Fitting an antibody to a RelE/ParE family toxin

How can a binder cover greasy side chains while compensating the charged groups beside them for the water they lose? That is the problem posed by this site on a type II toxin-antitoxin RelE/ParE family toxin from Oxalobacteraceae, where leucines lie among arginines, acidic residues and the end of the chain.

Target sequence: MNIIWTNAARDDVLEIRAYLKRYQSPAFVKKVTEQIRDEAGSLKDWPSKGTYVPELEELQLDQYRELLAGQHRIIFERASEAFYIHIVCHTSRDLEALLRRRLLADA

Starting antibody Fv: VH: QVQLQQSGPRLVRPSQTLSLTCAISGDSVSSTGVLWSWIRQSPSRGLEWLGRTMYSKKWINDYAVSVKSRITVNPDTSRNQFTLQLNSVTPEDTALYYCARKSLRLYPPEGSRSYWGQGTLVTVSS VL: QSALTQPASVSGSPGQSITISCTGTSSNMGDSAVVSWYQQHPDKAPKVLLYEVSNRASGVSSRFSGSKSGNTASLTISGLQAEDQADYHCSSNAINGDLVFGGGTKLTVL

Predicted starting complex, target first:
């Protein structure tokens, strides 16, 4: 079963890397990046992993689950024969606000 | 294939209530993970989002700040439609009105993530 | 006054690349904001071209691309074609919860 990274999720990882590069060693930036990729990749072996995303309860969007990679949340869904990685954000982010801005930016 | 068919009057007098209907085929107004919206377009204001409704265990409505005191969006599950009511209209409310359906999925399935109705030109004048 | 600022018009020749900007404030185009782009031909409803800054809607040519830096989003059309002549709108979700639009850009293909 394939794991597909959306453009938004790739951009999320690039932003995390850019932020970490300002204050952390290259080795640490690589470690965090690998943690995120490895945790998302674990869905190939453990396709039932993940918990429901509490911030989406109001919207009844229960097709999304999340994984935790160190201090980062990985928001994904299983669609058809693949896993789609949609969002990667630090656990300190207001995910509800982020989701509303992403989901409600068009009609 | 989702389709939205709009109906309603094309002329409304100032101070009256503008009422428009959006009939849905190919989906249910009570589907979860879907937003139903009203948007209007005028030369002076461009596109303006007016409000939306969605079903999530209950009906949740959100309205644009500029019209919040005058607007109601009503879903009707028995007729599979949703309506716009805009009270106390003025000539500034003259516009082409659209209804729209949007999927809340972050990766929408085949086809368009949104569907818009054909538009209804409403003139507000004496 | 539109909440988001777009140029009123842009023109280009077939085969060229053009870019349409969409600029807001921190309250409607800040760091966590995302933008969508619509194409509207005369007498037709707008259709979503791009969503979440850079994702193409189903059936949209790879000639259409999007980006966002700071409070400005950009739609780029490469290999401009006659059928690209249309109005283009951007939208975002403002902090107050409103869906807001740009004023629209008329693209003319010369």
């Amino acid at each position: 079963m394939n794991i597909i990274w959306t453009n938004a999720a790739r951009d999320d990882v690039l932003e995390i890397r850019a932020y970490l590069k300002r204050y952390q060693s290259p080795a640490f930036v690589k470690k965090v990046t690998e943690q995120i990729r490895d945790e998302a990749g674990s869905l190939k072996d453990w396709p039932s992993k993940g918990t429901y995303v509490p911030e989406l309860e109001e919207l009844q969007l229960d097709q999304y689950r999340e994984l935790l990679a160190g201090q980062h949340r990985i928001i994904f869904e299983r669609a058809s024969e693949a896993f789609y990685i949609h969002i990667v954000c630090h656990t300190s982010r207001d995910l509800e606000a982020l989701l509303r801005r992403r989901l409600l930016a068009d009609a | 294939q989702v389709q939205l068919q709009q109906s309603g009057p094309r002329l409304v007098r100032p101070s009256q209530t503008l009422s428009l209907t959006c009939a849905i085929s190919g989906d249910s107004v009570s589907s979860t993970g879907v937003l139903w919206s009203w948007i209007r377009q005028s030369p002076s204001r461009g596109l303006e989002w007016l409000g939306r409704t969605m079903y999530s265990k209950k009906w949740i409505n959100d309205y644009a700040v500029s019209v919040k005191s005058r607007i109601t969006v009503n879903p009707d599950t028995s007729r599979n439609q949703f309506t716009l009511q805009l009270n106390s209209v003025t000539p500034e409310d003259t516009a082409l009105y659209y209804c729209a359906r949007k999927s809340l999925r972050l990766y929408p399935p085949e086809g368009s993530r949104s569907y818009w109705g054909q538009g209804t030109l409403v003139t507000v004048s004496s | 006054q539109s909440a988001l600022t777009q140029p009123a018009s842009v023109s280009g020749s077939p085969g060229q690349s053009i870019t349409i900007s969409c600029t807001g404030t921190s309250s409607n185009m800040g760091d966590s904001a995302v933008v969508s782009w619509y194409q509207q031909h005369p007498d037709k409803a707008p259709k979503v071209l791009l969503y979440e800054v850079s994702n193409r809607a189903s059936g949209v040519s790879s000639r259409f691309s999007g980006s966002k830096s700071g409070n400005t989003a950009s739609l780029t059309i490469s290999g401009l074609q006659a059928e690209d002549q249309a109005d283009y709108h951007c939208s975002s979700n403002a902090i107050n919860g409103d869906l807001v639009f740009g004023g629209g850009t008329k693209l003319t293909v010369l």

Each chain is numbered sequentially, not by an antibody scheme. All structures and binding outcomes here are computed, not measured. Each round mutates the parent, the best design so far.

Round 1 pairs heavy-chain L35M with light-chain N93E. The leucine grazes target Leu104, while the asparagine hydrogen-bonds with target Arg100 and Arg101 and rests against Leu104 and Ala105. If the parent acquires both, which way does binding move?

Prediction: Sharply downward. No reliable pose emerges, so contacts cannot explain the loss or assign it to either mutation.

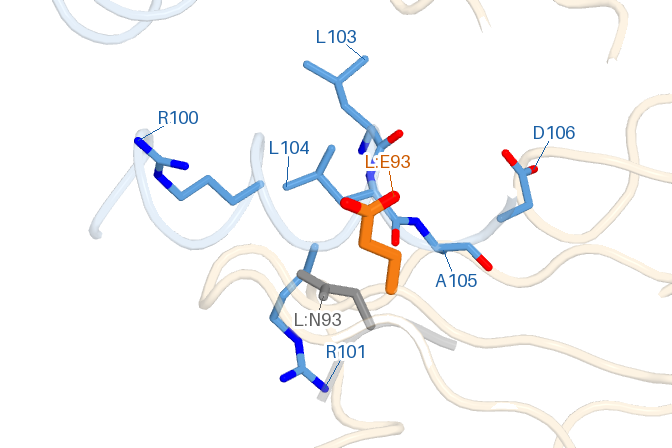
Light-chain N93E laid onto the parent's pose near target Arg100, Arg101 and Leu104, with the old side chain gray, the new one orange and target residues blue. Each close-up shows one of several predicted models, with close polar atoms joined by dashes; some don't hold up in repeat predictions, and the text doesn't count them.

Round 2 replaces the same asparagine through light-chain N93G and adds light-chain A94Y, where alanine brushes target Arg101. Would you keep this variant or drop it?

Prediction: Drop it; binding suffers. Glycine scarcely reaches target Ala105, and tyrosine finds no steady partner. Losing the side chain at light-chain 93 probably costs packing, though the tyrosine may also matter.

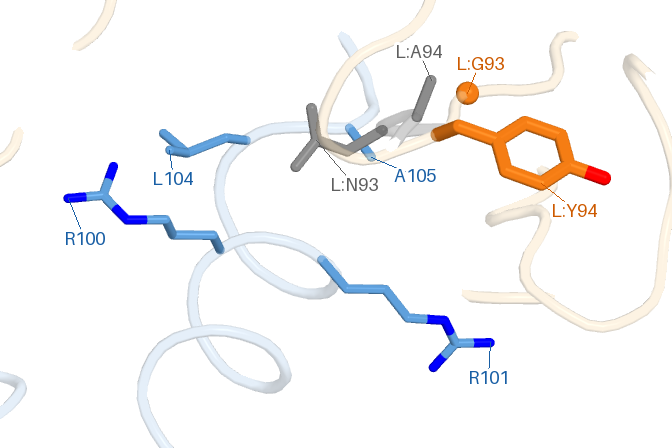
Light-chain N93G and A94Y with target Arg100, Arg101, Leu104 and Ala105.

Round 3 makes heavy-chain L104W in CDR-H3, where leucine lies against target Leu61. Is the result a worse binder than the parent?

Prediction: Yes, it binds worse. Tryptophan keeps target Leu61 and adds Leu103 and Leu104, but heavy-chain Met54 loses target Leu59. The bulky ring may disturb the surrounding fit.

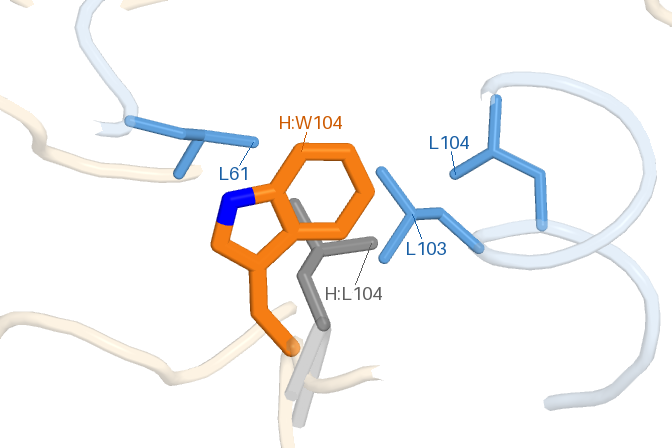
Heavy-chain L104W with target Leu61, Leu103 and Leu104.

Round 4 combines light-chain S27N and S36R in CDR-L1. The first serine skims target Arg101; the second hydrogen-bonds to target Asp106. Is the variant stronger or weaker than the parent?

Prediction: Much weaker, with no dependable pose. Arginine complements aspartate in charge but may be too long for this space. Its effect is not isolated.

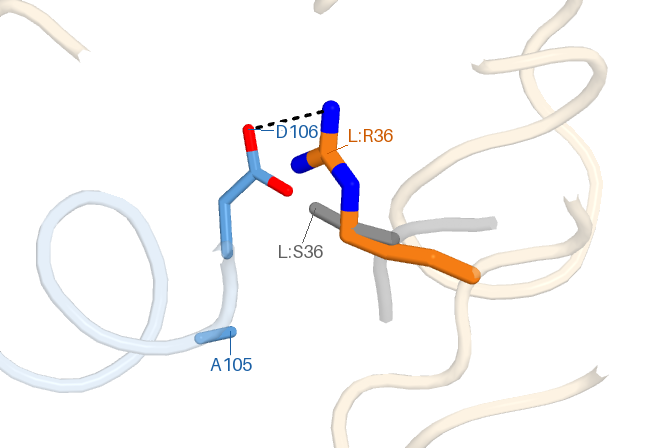
Light-chain S36R laid onto the parent's pose beside target Ala105 and Asp106.

Round 5 tries heavy-chain L104I, again replacing the leucine that meets target Leu61. In which direction would binding go?

Prediction: Downward. Isoleucine touches target Leu61 and Leu103, yet heavy-chain Met54 again loses target Leu59. Since both an isomer and a larger residue fall short, leucine's shape seems to matter.

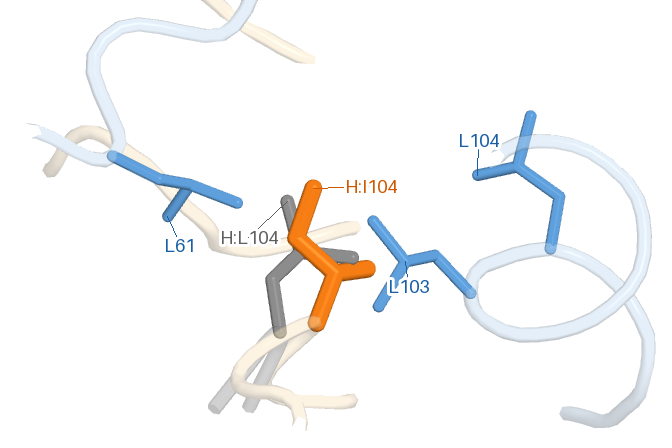
Heavy-chain L104I with target Leu61, Leu103 and Leu104.

Round 6 makes light-chain N93L, replacing the CDR-L3 asparagine that bonds with target Arg100 and Arg101. Keep it or drop it?

Prediction: Keep it; binding improves, and this becomes the parent. Leucine settles against target Arg100 and Leu104, while heavy-chain Trp116 gains a hydrogen bond to the backbone of target Ala107. Nonpolar contact here plausibly outweighs the lost hydrogen bonds.

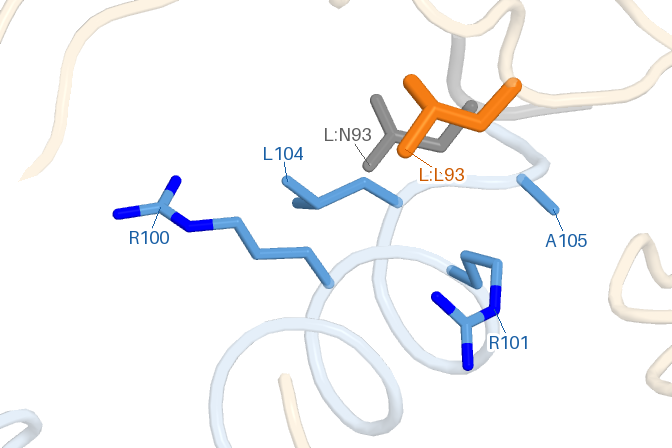
Light-chain N93L with target Arg100, Arg101, Leu104 and Ala105.

Round 7 joins light-chain V34F and S91I. The valine leans on target Arg102, and the serine hydrogen-bonds to the backbone of target Ala105. Does the variant bind worse than the parent?

Prediction: Yes, far worse, and no convincing pose appears. Both replacements add bulk and isoleucine lacks a hydroxyl, so crowding or a lost bond could be responsible.

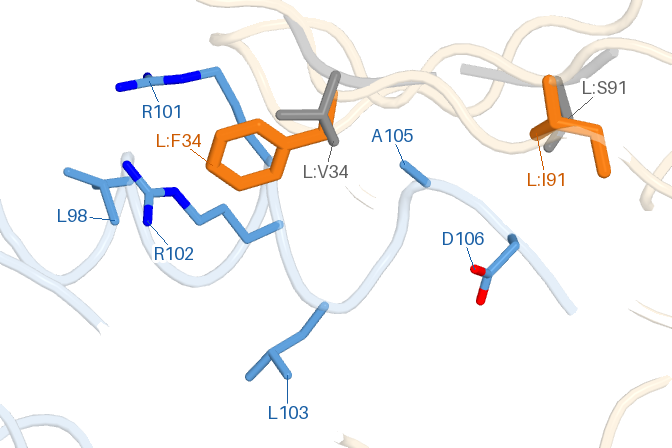
Light-chain V34F and S91I laid onto the parent's pose near target Arg102, Ala105 and Asp106.

Round 8 introduces heavy-chain S56Y and light-chain S91M. These serines hydrogen-bond to the target backbone at Glu58 and Ala105, respectively. Which describes the variant, stronger or weaker?

Prediction: Far weaker. The model cannot place it reliably. Serines so close to the target backbone may leave little room for larger replacements, but either mutation could be the cause.

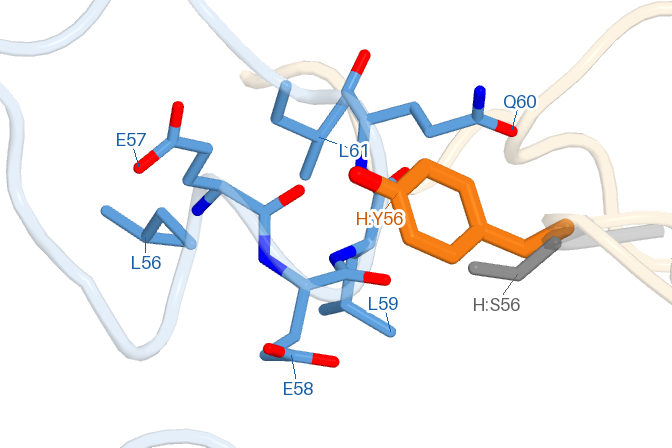
Heavy-chain S56Y laid onto the parent's pose near target Glu58, Leu59 and Gln60.

Round 9 couples heavy-chain S112Y with light-chain S32D. The heavy-chain serine has no lasting target contact; the light-chain one touches target Arg101 and bonds to it through its own backbone. Where would binding move?

Prediction: Strongly upward, and both mutations enter the parent. Tyrosine hydrogen-bonds to target Asp106, and aspartate forms a salt bridge with target Arg93 despite the nearby negative charge of Glu15. Longer reach and charge pairing may both contribute.

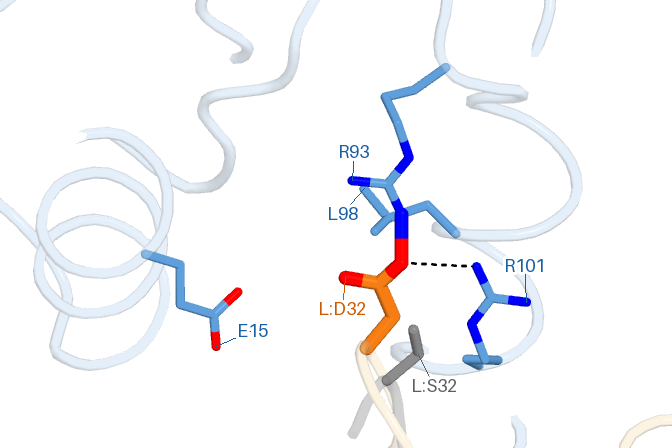
Light-chain S32D with target Glu15, Arg93 and Arg101.

Round 10 makes heavy-chain S56G and Y107A. The serine bonds to the backbone of target Glu58 and touches Leu59; the tyrosine rests on target Thr6 and Tyr84. Would you keep the pair or drop it?

Prediction: Keep it; binding improves, giving a new parent. Alanine retains target Thr6, and glycine makes only glancing contact. Neighbouring heavy-chain Lys57 gains a salt bridge to target Glu57 and a backbone hydrogen bond with Glu58. Glycine's flexibility may allow this shift, although neither mutation is tested alone.

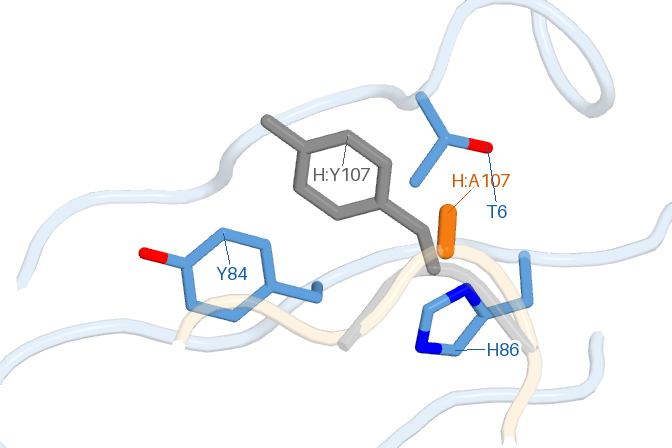
Heavy-chain Y107A with target Thr6, Tyr84 and His86.

Round 11 combines heavy-chain S37D, at a serine just reaching target Ala107, with light-chain S91T, at the serine bonded to target Ala105. Is this a worse binder?

Prediction: Yes, it binds worse. Aspartate contacts target Ala107, but threonine loses the backbone bond, and heavy-chain Trp116 lets go of target Ala107. The fit around the target's tail appears sensitive to added bulk or charge.

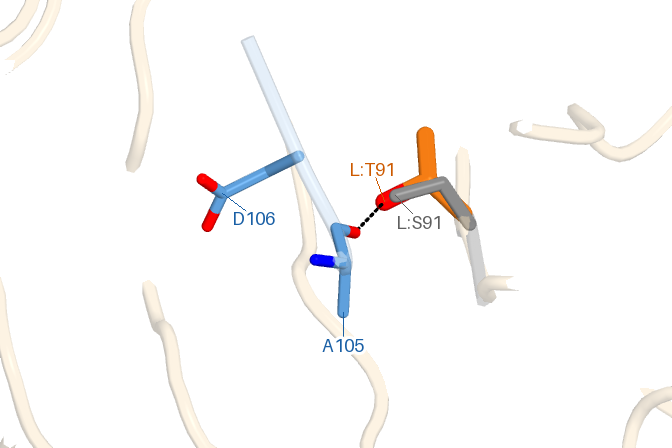
Light-chain S91T with target Ala105 and Asp106.

Round 12 brings heavy-chain G56A and K102E. The glycine skims target residues 58 to 60; the lysine forms a salt bridge with target Asp106 and bonds to the backbone of Leu103. Stronger than the parent, or weaker?

Prediction: Much weaker. The pose changes, leaving alanine grazing target Ala18 and glutamate without a steady partner. Repulsion from target Asp106 is a likely cause, though alanine may contribute.

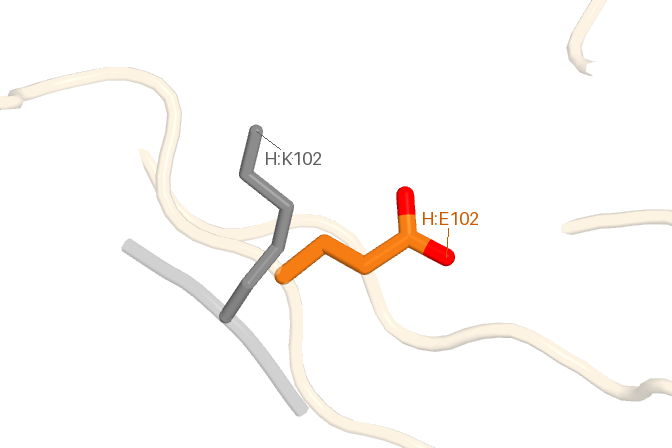
Heavy-chain K102E with the parent laid onto the new pose and no target residue near enough to draw.

Round 13 pairs light-chain E52K and L93M. The glutamate lightly touches target Ala8 and Arg102; the leucine contacts target Arg100, Arg101 and Leu104. Which way would binding shift?

Prediction: Downward. Lysine presses against target Ala8 and the like-charged Arg102, and methionine trades target Arg101 for Ala105. Heavy-chain Arg105 also loses its salt bridge with target Glu77. Repulsion, altered packing or both could explain the decline.

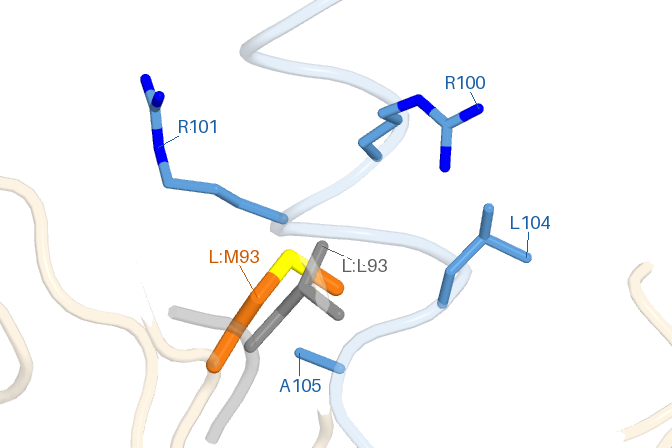
Light-chain L93M with target Arg100, Arg101, Leu104 and Ala105.

Round 14 tests heavy-chain P109I in CDR-H3, where proline sits against target Glu77, Ala79 and Tyr84. Keep or drop?

Prediction: Either way; binding hardly shifts, and the parent stays. Isoleucine holds no steady contact, while heavy-chain Leu106 gains target Leu99 and Arg102 but loses Ile87. The proline's contacts seem dispensable or offset elsewhere.

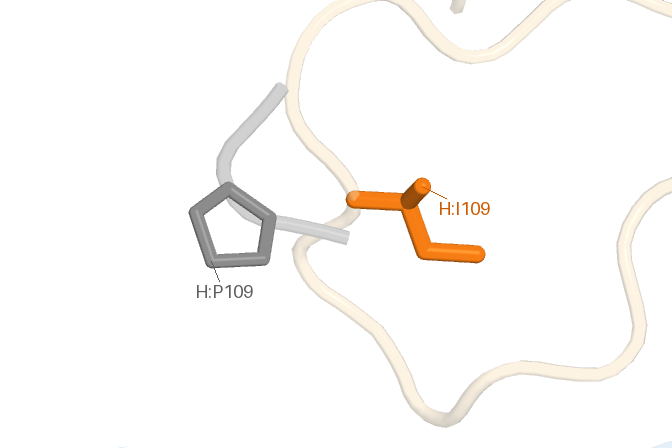
Heavy-chain P109I with the parent laid onto the new pose and no target residue within drawing range.

Round 15 makes heavy-chain L35T and light-chain L93V. Both leucines contact target Leu104, and the light-chain one also meets Arg100 and Arg101. Is binding worse afterward?

Prediction: Yes, it is worse. Threonine only brushes target Leu104, and valine exchanges target Arg100 for Ala105. The shorter side chains probably cover this patch less well, though their effects cannot be separated.

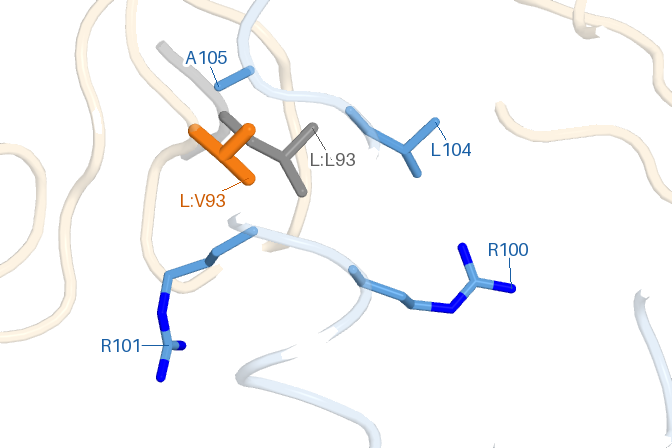
Light-chain L93V with target Arg100, Arg101, Leu104 and Ala105.

Round 16 combines heavy-chain P109D and light-chain I95E. The proline contacts target Glu77, Ala79 and Tyr84; the isoleucine grazes target Arg101. Is this binder stronger or weaker?

Prediction: Neither; it binds about equally, and the parent stays. Aspartate retains target Tyr84, and glutamate has no stable contact. Both positions appear tolerant of change.

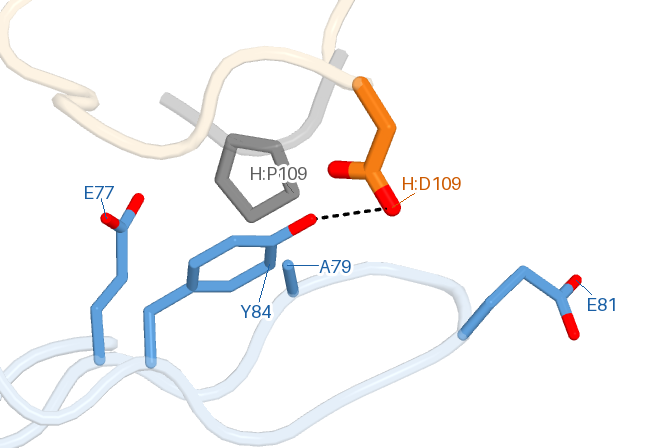
Heavy-chain P109D with target Glu77, Ala79, Glu81 and Tyr84.

The best design comes from round 10 and is predicted to bind far better than the start. It carries heavy-chain S56G, Y107A and S112Y with light-chain S32D and N93L.

Final sequence: VH: QVQLQQSGPRLVRPSQTLSLTCAISGDSVSSTGVLWSWIRQSPSRGLEWLGRTMYGKKWINDYAVSVKSRITVNPDTSRNQFTLQLNSVTPEDTALYYCARKSLRLAPPEGYRSYWGQGTLVTVSS VL: QSALTQPASVSGSPGQSITISCTGTSSNMGDDAVVSWYQQHPDKAPKVLLYEVSNRASGVSSRFSGSKSGNTASLTISGLQAEDQADYHCSSLAINGDLVFGGGTKLTVL

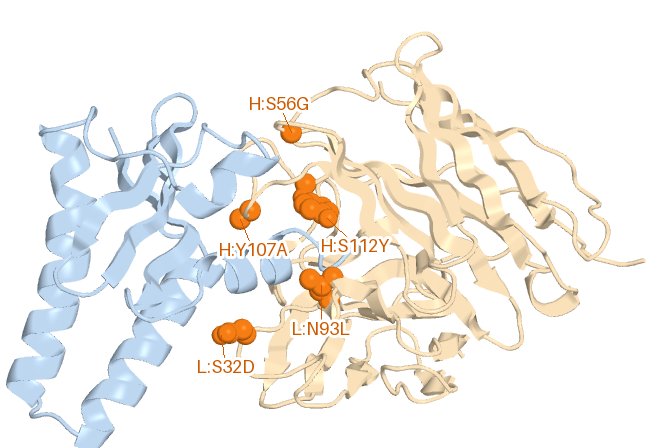
The final complex, with the target pale blue, the binder pale orange and side chains that differ from the start as orange spheres.

The predictions favor a close polar fit around the target's tail. Heavy-chain Lys102 supplies a positive charge for target Asp106, while heavy-chain Tyr112 and light-chain Ser36 supply hydroxyls. Light-chain Ser91 and Tyr38 and heavy-chain Ser114 and Trp116 hydrogen-bond to the target backbone at Ala105 or Ala107.

For nonpolar packing, they favor leucine at light-chain 93, against target Leu104, and at heavy-chain 104, against target Leu61. Heavy-chain Leu106, never varied, covers target Tyr64 and Leu103. Complementary charges complete the modelled interface: light-chain Asp32 meets target Arg93 and Arg101, and heavy-chain Lys57 and Arg105 meet target Glu57 and Glu77, respectively. Small residues suit heavy-chain 56 and 107, while heavy-chain 109 is permissive.

The predictions disfavor tryptophan or isoleucine at heavy-chain 104. On the less certain evidence of paired mutations, they also disfavor enlarging light-chain 36 or 91 or heavy-chain 56, shortening light-chain Leu93, and placing like charges beside target Asp106 or Arg102.